Today's target is the universal stress protein from Alteromonadales, and the binder is a small designed protein of 77 residues.

Target sequence: MQKILVPIDFSNGMEKIIQKSMQMAKAFSGSIYLVHIEQPIRDISGRDHGDPVDEMTHDYPHETAKLNALAKRIRNDGIETHAIFIKGVPSLSILEVEQKISAELIVMGTHGHGVVTGILLGGVSQAIIKKSACPVLLIPI
Starting binder sequence: PIEKVIIYSDNDEKLIKMVRLVIEINEELKKLGRGSEQEKFVIVDGEYFEGAEEYYDDDDEIIKFLKEQLKELRAEN

Everything I say about structure and binding is computed by a structure prediction model, not measured, and real binding may differ.

We begin with I2R + V22A, which is expected to improve binding. In the binder, residue 2 is in a loop that doesn't touch the target, before or after the edit. Residue 22 is on the first helix, where valine rests against the target's P135, and the smaller alanine still does. The binder's F41 now reaches P135 as well. Perhaps the trimmed side chain makes room for that aromatic ring, but two edits came together, so neither gets the credit. Both are carried forward in the new current lead.

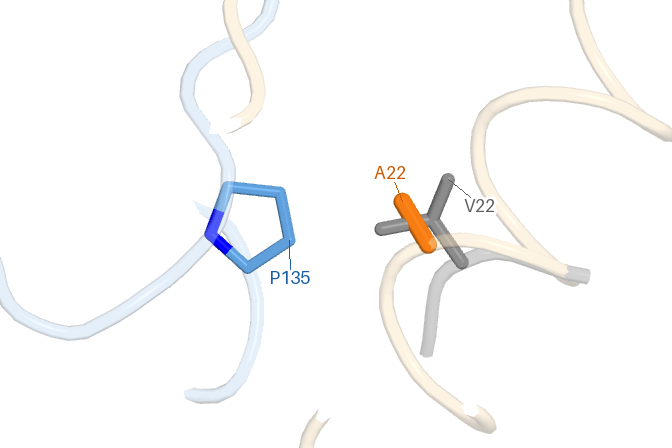
Close-up of V22A beside the target's P135, with the old side chain in gray, the new one in orange and the target's residue in blue. Each close-up shows one of several predicted models, with close polar atoms joined by dashes; the text follows the consensus of the predictions, so the two can differ.

The next step is a single edit, Y48P, and the predicted binding call is improved relative to the current lead. Binder residue 48 sits in a loop and touches nothing on the target, as tyrosine or as proline. The changes are elsewhere: V19 now meets the target's L137, I23 meets L105, and K40 hydrogen-bonds to the backbone of I129, while V44 lets go of P140. Proline is rigid, so it may steady the loop, but that is a guess; the contacts don't show how the effect travels. Y48P joins the lead.

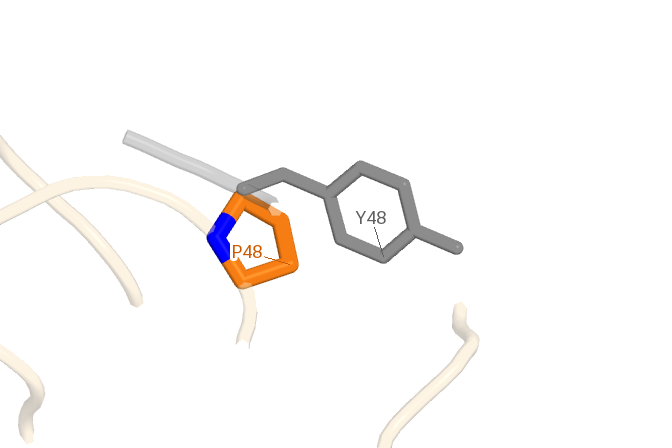
Close-up of Y48P, with no target residue near enough to be drawn.

Now E27R. Predicted binding affinity following this edit turns out essentially unchanged. Residue 27 is on the binder's first helix, where glutamate sits near the target's E104, negative beside negative. Arginine turns that into a salt bridge and also lies against the target's Q2. It looks like an obvious gain, yet K4 loses its contact with I129, and D45 no longer rests against K20. Those losses may offset the new charge pair. The lead keeps E27.

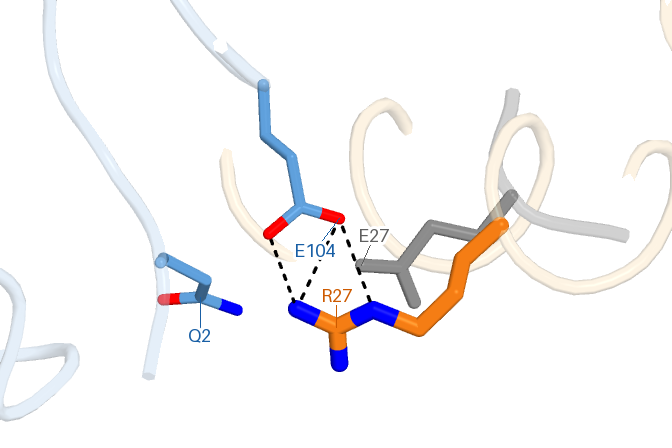
Close-up of E27R with the target's Q2 and E104.

Next come four edits, D12E + L15F + A22D + E27I, and together they are expected to weaken binding strongly. All four sit on the binder's first helix. D12 holds the target's K20 in a salt bridge and hydrogen-bonds to Q23; glutamate keeps only the bond to Q23. F15 touches M24 and L137, just as leucine did. I27 has only marginal contact with E104. D22 still sits against P135, and a negative charge on that nonpolar surface is probably a poor match, though the group can't be untangled. The lead stays as it was.

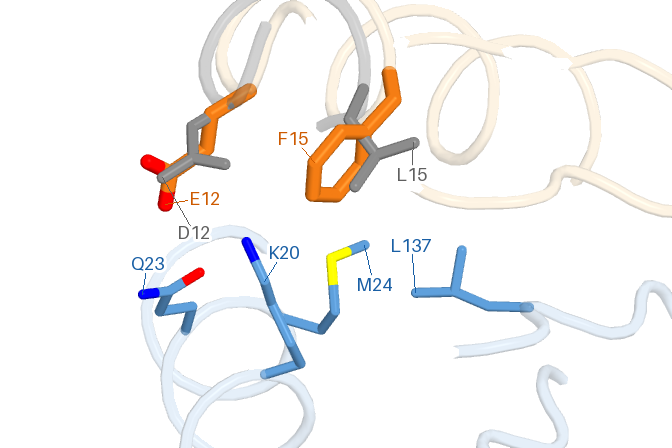
Close-up of L15F and D12E with the target's K20, Q23, M24 and L137.

For E3Q, the predicted binding call is about unchanged relative to the current lead. Residue 3 is in a binder loop and makes no lasting contact with the target in either form. The edit removes a negative charge, but with no partner within reach, that probably matters little. E3 stays.

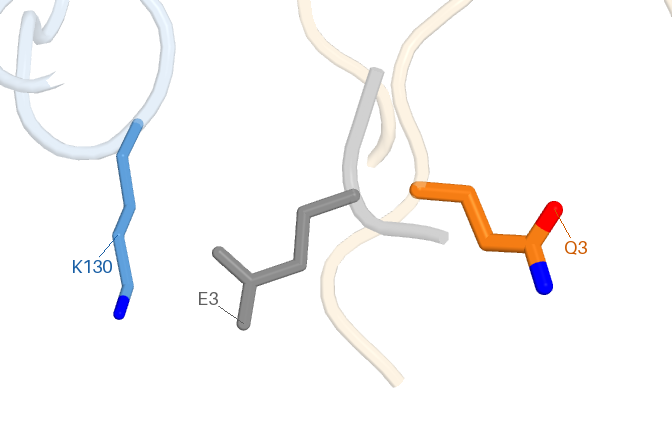
Close-up of E3Q with the target's K130.

Then D12E + A22L + V42E + E50Q. Predicted binding affinity turns out much lower. This time E12 keeps both the salt bridge to K20 and the hydrogen bond to Q23. L22 still covers P135, and Q50, in a loop, picks up L120. The telling change may be at residue 42, on the binder strand that runs beside the target's edge strand. Valine there sits against L138; glutamate leaves L138 and lies against I129. A charge among such greasy neighbors is likely to be costly, although the other three edits could contribute. None is kept.

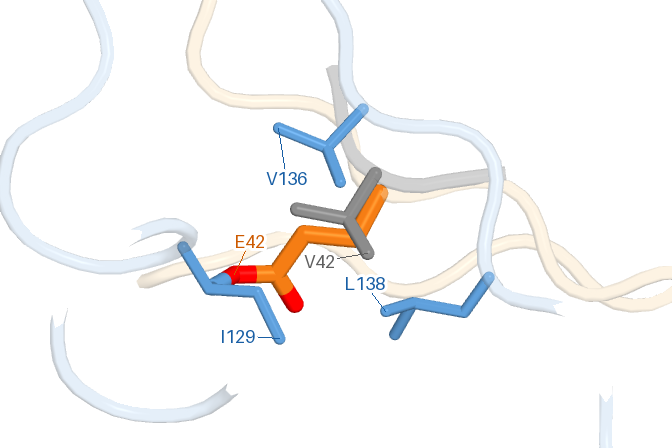
Close-up of V42E with the target's I129, V136 and L138.

The next group is K4R + L15I + A22V + V42L, and it is expected to improve binding. In the binder's first loop, lysine merely touches I129. Arginine keeps that contact and hydrogen-bonds to the backbone of I129, S132 and C134, and to the side chain of S132. L42 now covers I129, V136 and L138, where valine reached only L138. V22 still meets P135. I15 keeps L137 but gives up M24. The longer, still nonpolar side chain at 42 suits that greasy patch, and the arginine gains many partners, but the four edits can't be ranked. All four enter the lead, so residue 22 is valine again.

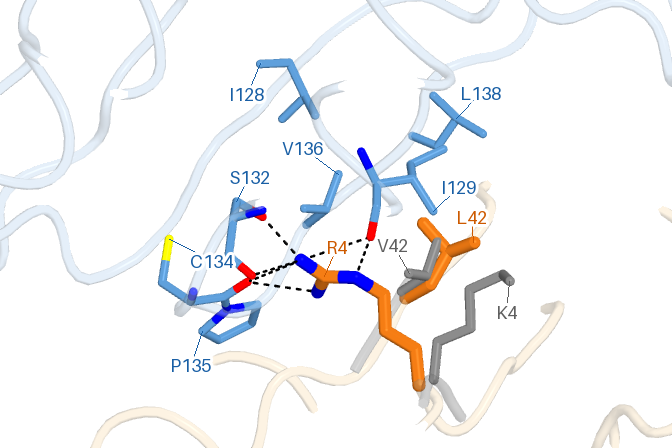
Close-up of K4R and V42L with the target's I128, I129, S132, C134, P135, V136 and L138.

Next, D45Y on its own, and the predicted binding call is weakened relative to the current lead. Residue 45 is on the binder's strand. Aspartate forms a salt bridge with the target's K20 and touches I139. Tyrosine lies against K16 and K20 instead, and the backbone hydrogen bonding with L138 survives. The likely cost is the lost pairing of opposite charges. D45 stays.

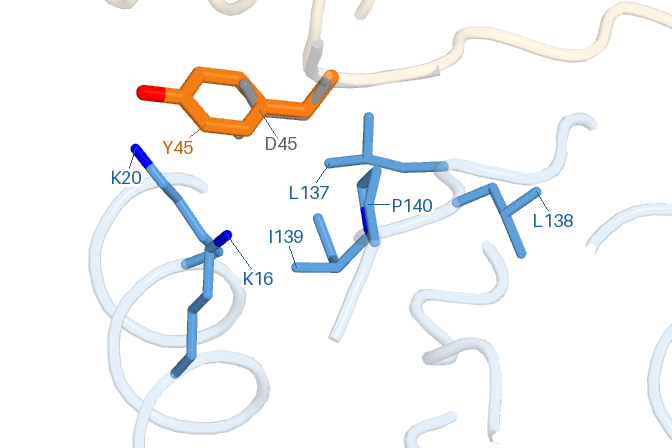
Close-up of D45Y with the target's K16, K20, L137, L138, I139 and P140.

We move on to R4E + R20M + I23Y + N26Q. Predicted binding affinity turns out lower. E4 loses every hydrogen bond the arginine made and only grazes I129 and K130. On the first helix, M20 still covers F28, while Y23 gives up Q2 and F28 and hydrogen-bonds to E104. Q26 has only marginal contact, as asparagine did. The binder also shifts on the target. Losing the arginine's bonds is a plausible cause, but a shared one at best. The lead is unchanged.

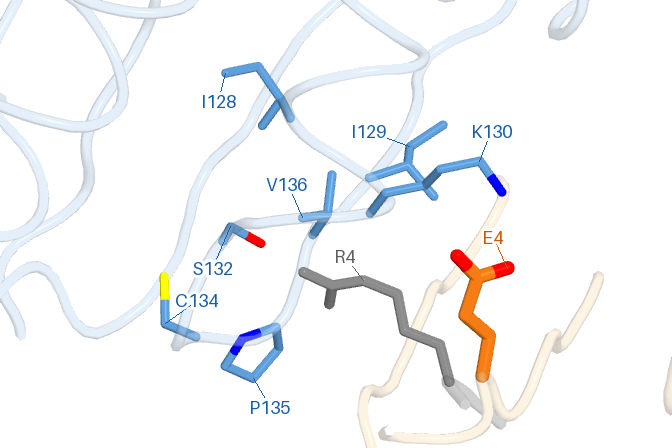
Close-up of R4E with the target's I128, I129, K130, S132, C134, P135 and V136.

Now I15L + E27R, a pair expected to weaken binding. R27 forms its salt bridge with E104 again, and L15 touches both M24 and L137, where isoleucine touches only L137. On paper, contacts are gained; the one loss is K40 against C134. E27R alone made little difference in an earlier lead, so suspicion falls on I15L, but the contacts don't explain why. I15 and E27 remain.

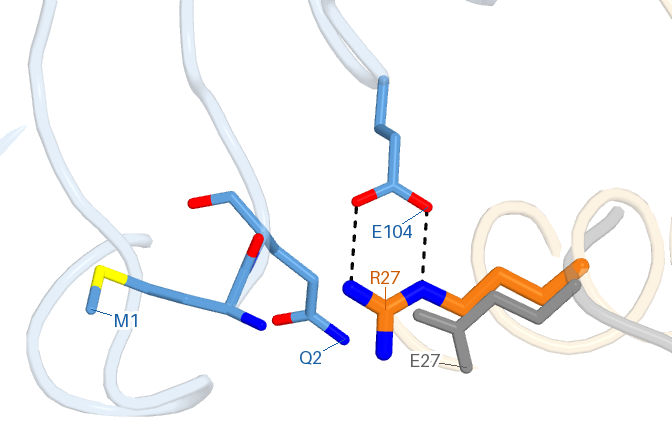
Close-up of E27R with the target's M1, Q2 and E104.

Keep E27R and pair it with D45Y instead: for E27R + D45Y the predicted binding call is about unchanged relative to the current lead. Y45 loses the salt bridge to K20 but hydrogen-bonds to it and lies against it. R27 gains its salt bridge with E104. D45Y alone looked harmful, so the new charge pair at 27 may make up for the one lost at 45. Neither edit is carried forward.

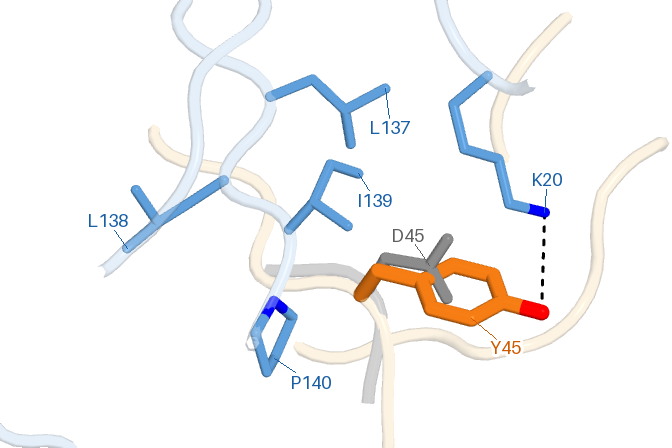
Close-up of D45Y with the target's K20, L137, L138, I139 and P140.

The same tyrosine now comes with a different partner, V22A + D45Y. Predicted binding affinity turns out much lower. Y45 again hydrogen-bonds to K20, and A22 still touches P135, with F41 joining it there. But R4 loses its bond to the S132 side chain, E27 its bond to Q2, and K40 its contact with A133. This is a larger drop than for D45Y alone, which suggests that alanine costs something in this lead, perhaps because it covers less of P135. Yet V22A was part of our first step, so its effect seems to depend on its surroundings. V22 and D45 stay.

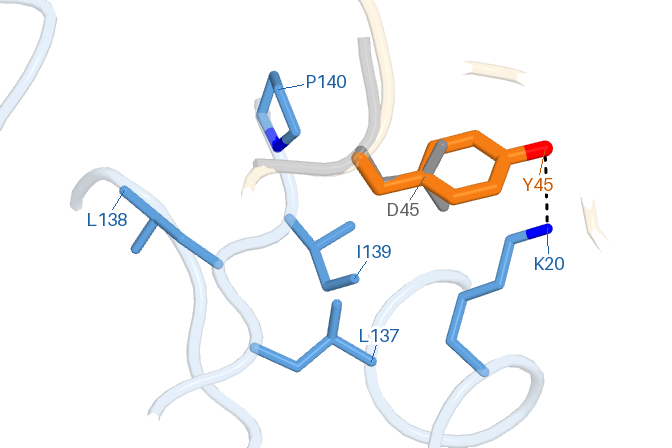
Close-up of D45Y, here made alongside V22A, with the target's K20, L137, L138, I139 and P140.

The next four are D12G + K40S + I43E + F49L, expected to weaken binding strongly. The model can't settle on a placement for this variant, so there are no new contacts to read. What is at stake is clear from the lead: D12 pairs with K20, K40 touches A133 and C134, and F49 covers I119. On the binder's strand, I43 sits against L137 while its backbone hydrogen-bonds with V136 and L138. A charged glutamate facing L137 is a reasonable suspect, but only one of four. The lead holds.

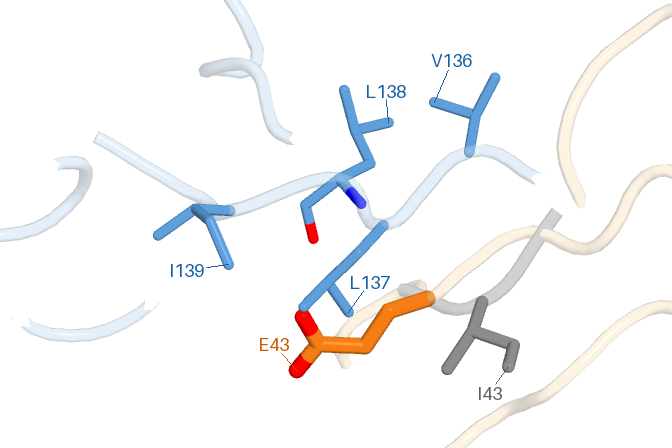
Close-up of I43E, laid onto the earlier design's pose, with the target's V136, L137, L138 and I139.

Then I23K + E39A + L42Q + V44I, where the predicted binding call is strongly weakened relative to the current lead. K23 forms a salt bridge with E104 but leaves Q2 and F28. Q42 hydrogen-bonds to the backbone of I129 yet loses V136 and L138. I44 keeps L138 and adds P140, while A39 touches nothing. The binder shifts, and R4 keeps its bond to the I129 backbone but loses those to S132 and C134. Swapping nonpolar side chains for polar ones at 23 and 42 probably hurts, though the shares can't be told apart. Nothing is kept.

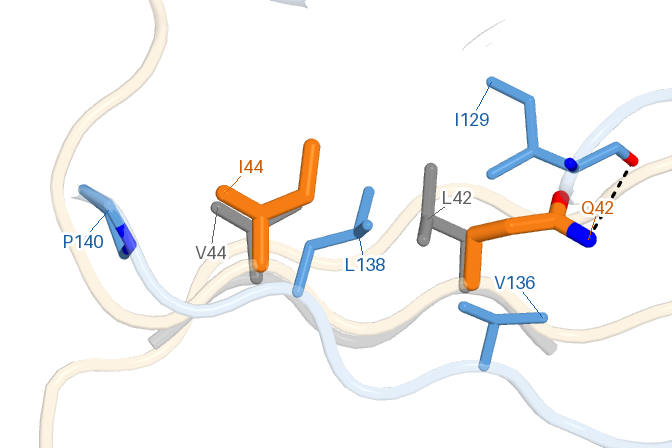
Close-up of L42Q and V44I with the target's I129, V136, L138 and P140.

Residue 42 comes up again in E27R + L42V. Predicted binding affinity turns out about unchanged. V42 keeps I129 and L138 and loses only V136. R27 pairs with E104, while R4 gives up its backbone bonds to S132 and C134. Valine is smaller than leucine but just as nonpolar, which may be why the patch tolerates it. The lead keeps leucine, and E27 too.

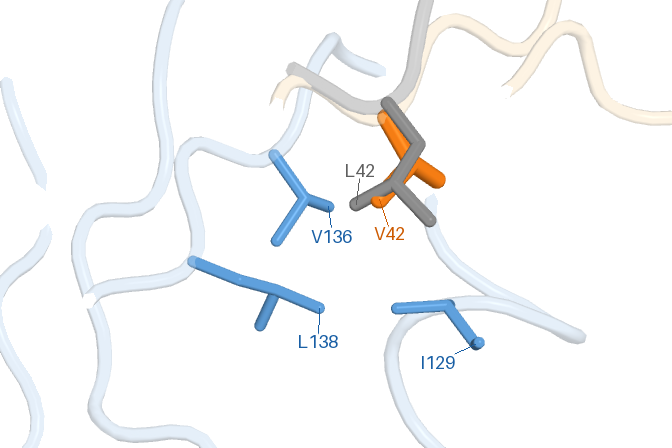
Close-up of L42V with the target's I129, V136 and L138.

Next, E39A + K40E + L42R + D45L, expected to weaken binding strongly. E40 loses A133 and C134. R42 hydrogen-bonds to the backbone of I129 and touches I129 and V136, but not L138. L45 gives up the salt bridge to K20, though it still lies against K20 and I139. A39 has only marginal contact, and the binder shifts. Charge at 42 again looks out of place, and the lost salt bridge at 45 may add to the cost. All four are dropped.

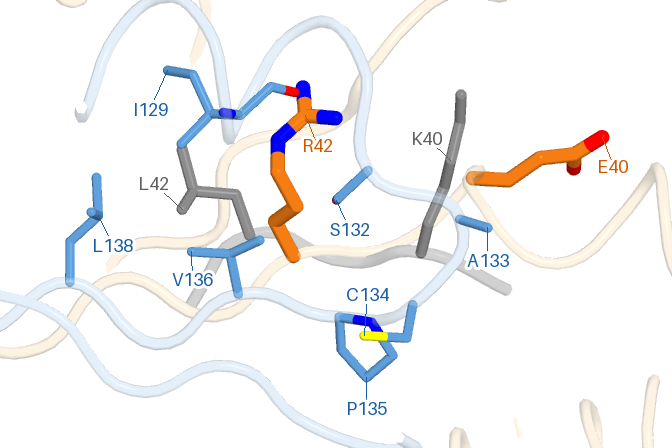
Close-up of L42R and K40E with the target's I129, S132, A133, C134, P135, V136 and L138.

For R4L + I15L + D45Y + Q69V, the predicted binding call is weakened relative to the current lead. L4 still touches I129 but makes none of the arginine's hydrogen bonds. L15 trades L137 for M24, Y45 again lacks the salt bridge to K20, and residue 69, on the second helix, is clear of the target either way. N26 does gain a hydrogen bond to the backbone of A133. A nonpolar side chain can't replace the arginine's bonds, which is one likely cost among several. The lead stays.

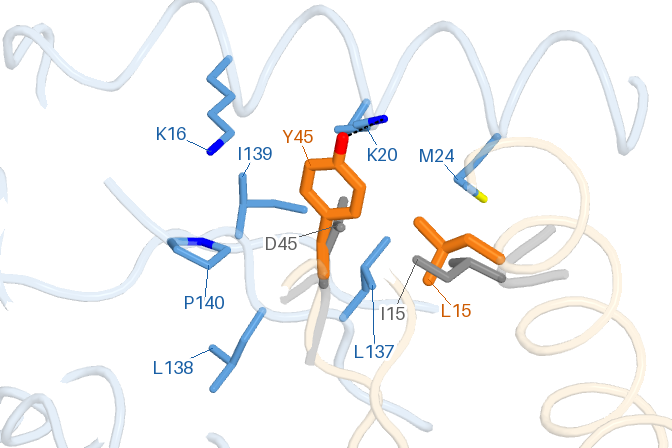
Close-up of D45Y and I15L with the target's K16, K20, M24, L137, L138, I139 and P140.

Finally E27R alone, in the current lead. Predicted binding affinity turns out about unchanged, as it did in the earlier lead. R27 forms the salt bridge with E104, but the hydrogen bond from E27 to Q2 goes, and so does R4's bond to the S132 side chain. Y8 and V44 pick up I119. Gains and losses seem to balance. E27 stays.

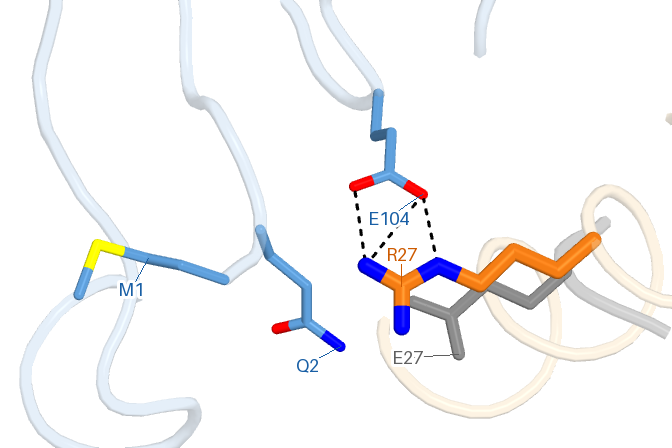
Close-up of E27R with the target's M1, Q2 and E104.

So the overall best is the lead set by K4R + L15I + A22V + V42L. Compared with the start, it carries I2R, K4R, L15I, V42L and Y48P, with valine back at 22, and it is predicted to bind much better.

Final binder sequence: PRERVIIYSDNDEKIIKMVRLVIEINEELKKLGRGSEQEKFLIVDGEPFEGAEEYYDDDDEIIKFLKEQLKELRAEN

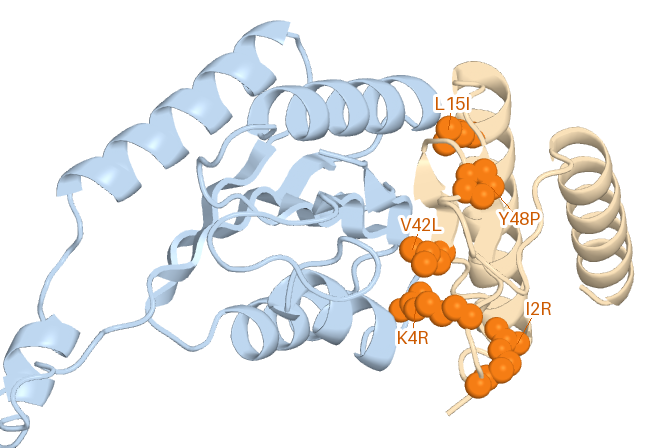
The whole final complex, target in pale blue and binder in pale orange, with the side chains that differ from the start shown as orange spheres.

What does this target want from a binder? The predictions favor a strand laid along its V136 to L138 edge, with nonpolar side chains facing it. At 42, leucine or valine serves; glutamate, glutamine and arginine each appeared only in groups that fell far behind. At 43, isoleucine covers L137, and the one charged replacement came in a group that couldn't be placed. At 45, aspartate pairs with K20, and tyrosine alone is predicted to be worse, though E27R seems to offset it.

In the first loop, arginine at 4 is favored for its hydrogen bonds around I129 to C134; glutamate and leucine there both came in weaker groups. On the first helix, keep an acid at 12 facing K20, and nonpolar side chains at 16, 19 and 23 against M24, F28 and their neighbors. Isoleucine at 15 looks better than leucine, with no clear reason. At 22, valine suits P135; alanine gave mixed results, and aspartate is best avoided. Position 27 accepts glutamate or arginine, a reminder that a new salt bridge needn't bring a predicted gain. And Y48P shows that a residue far from the target can still matter.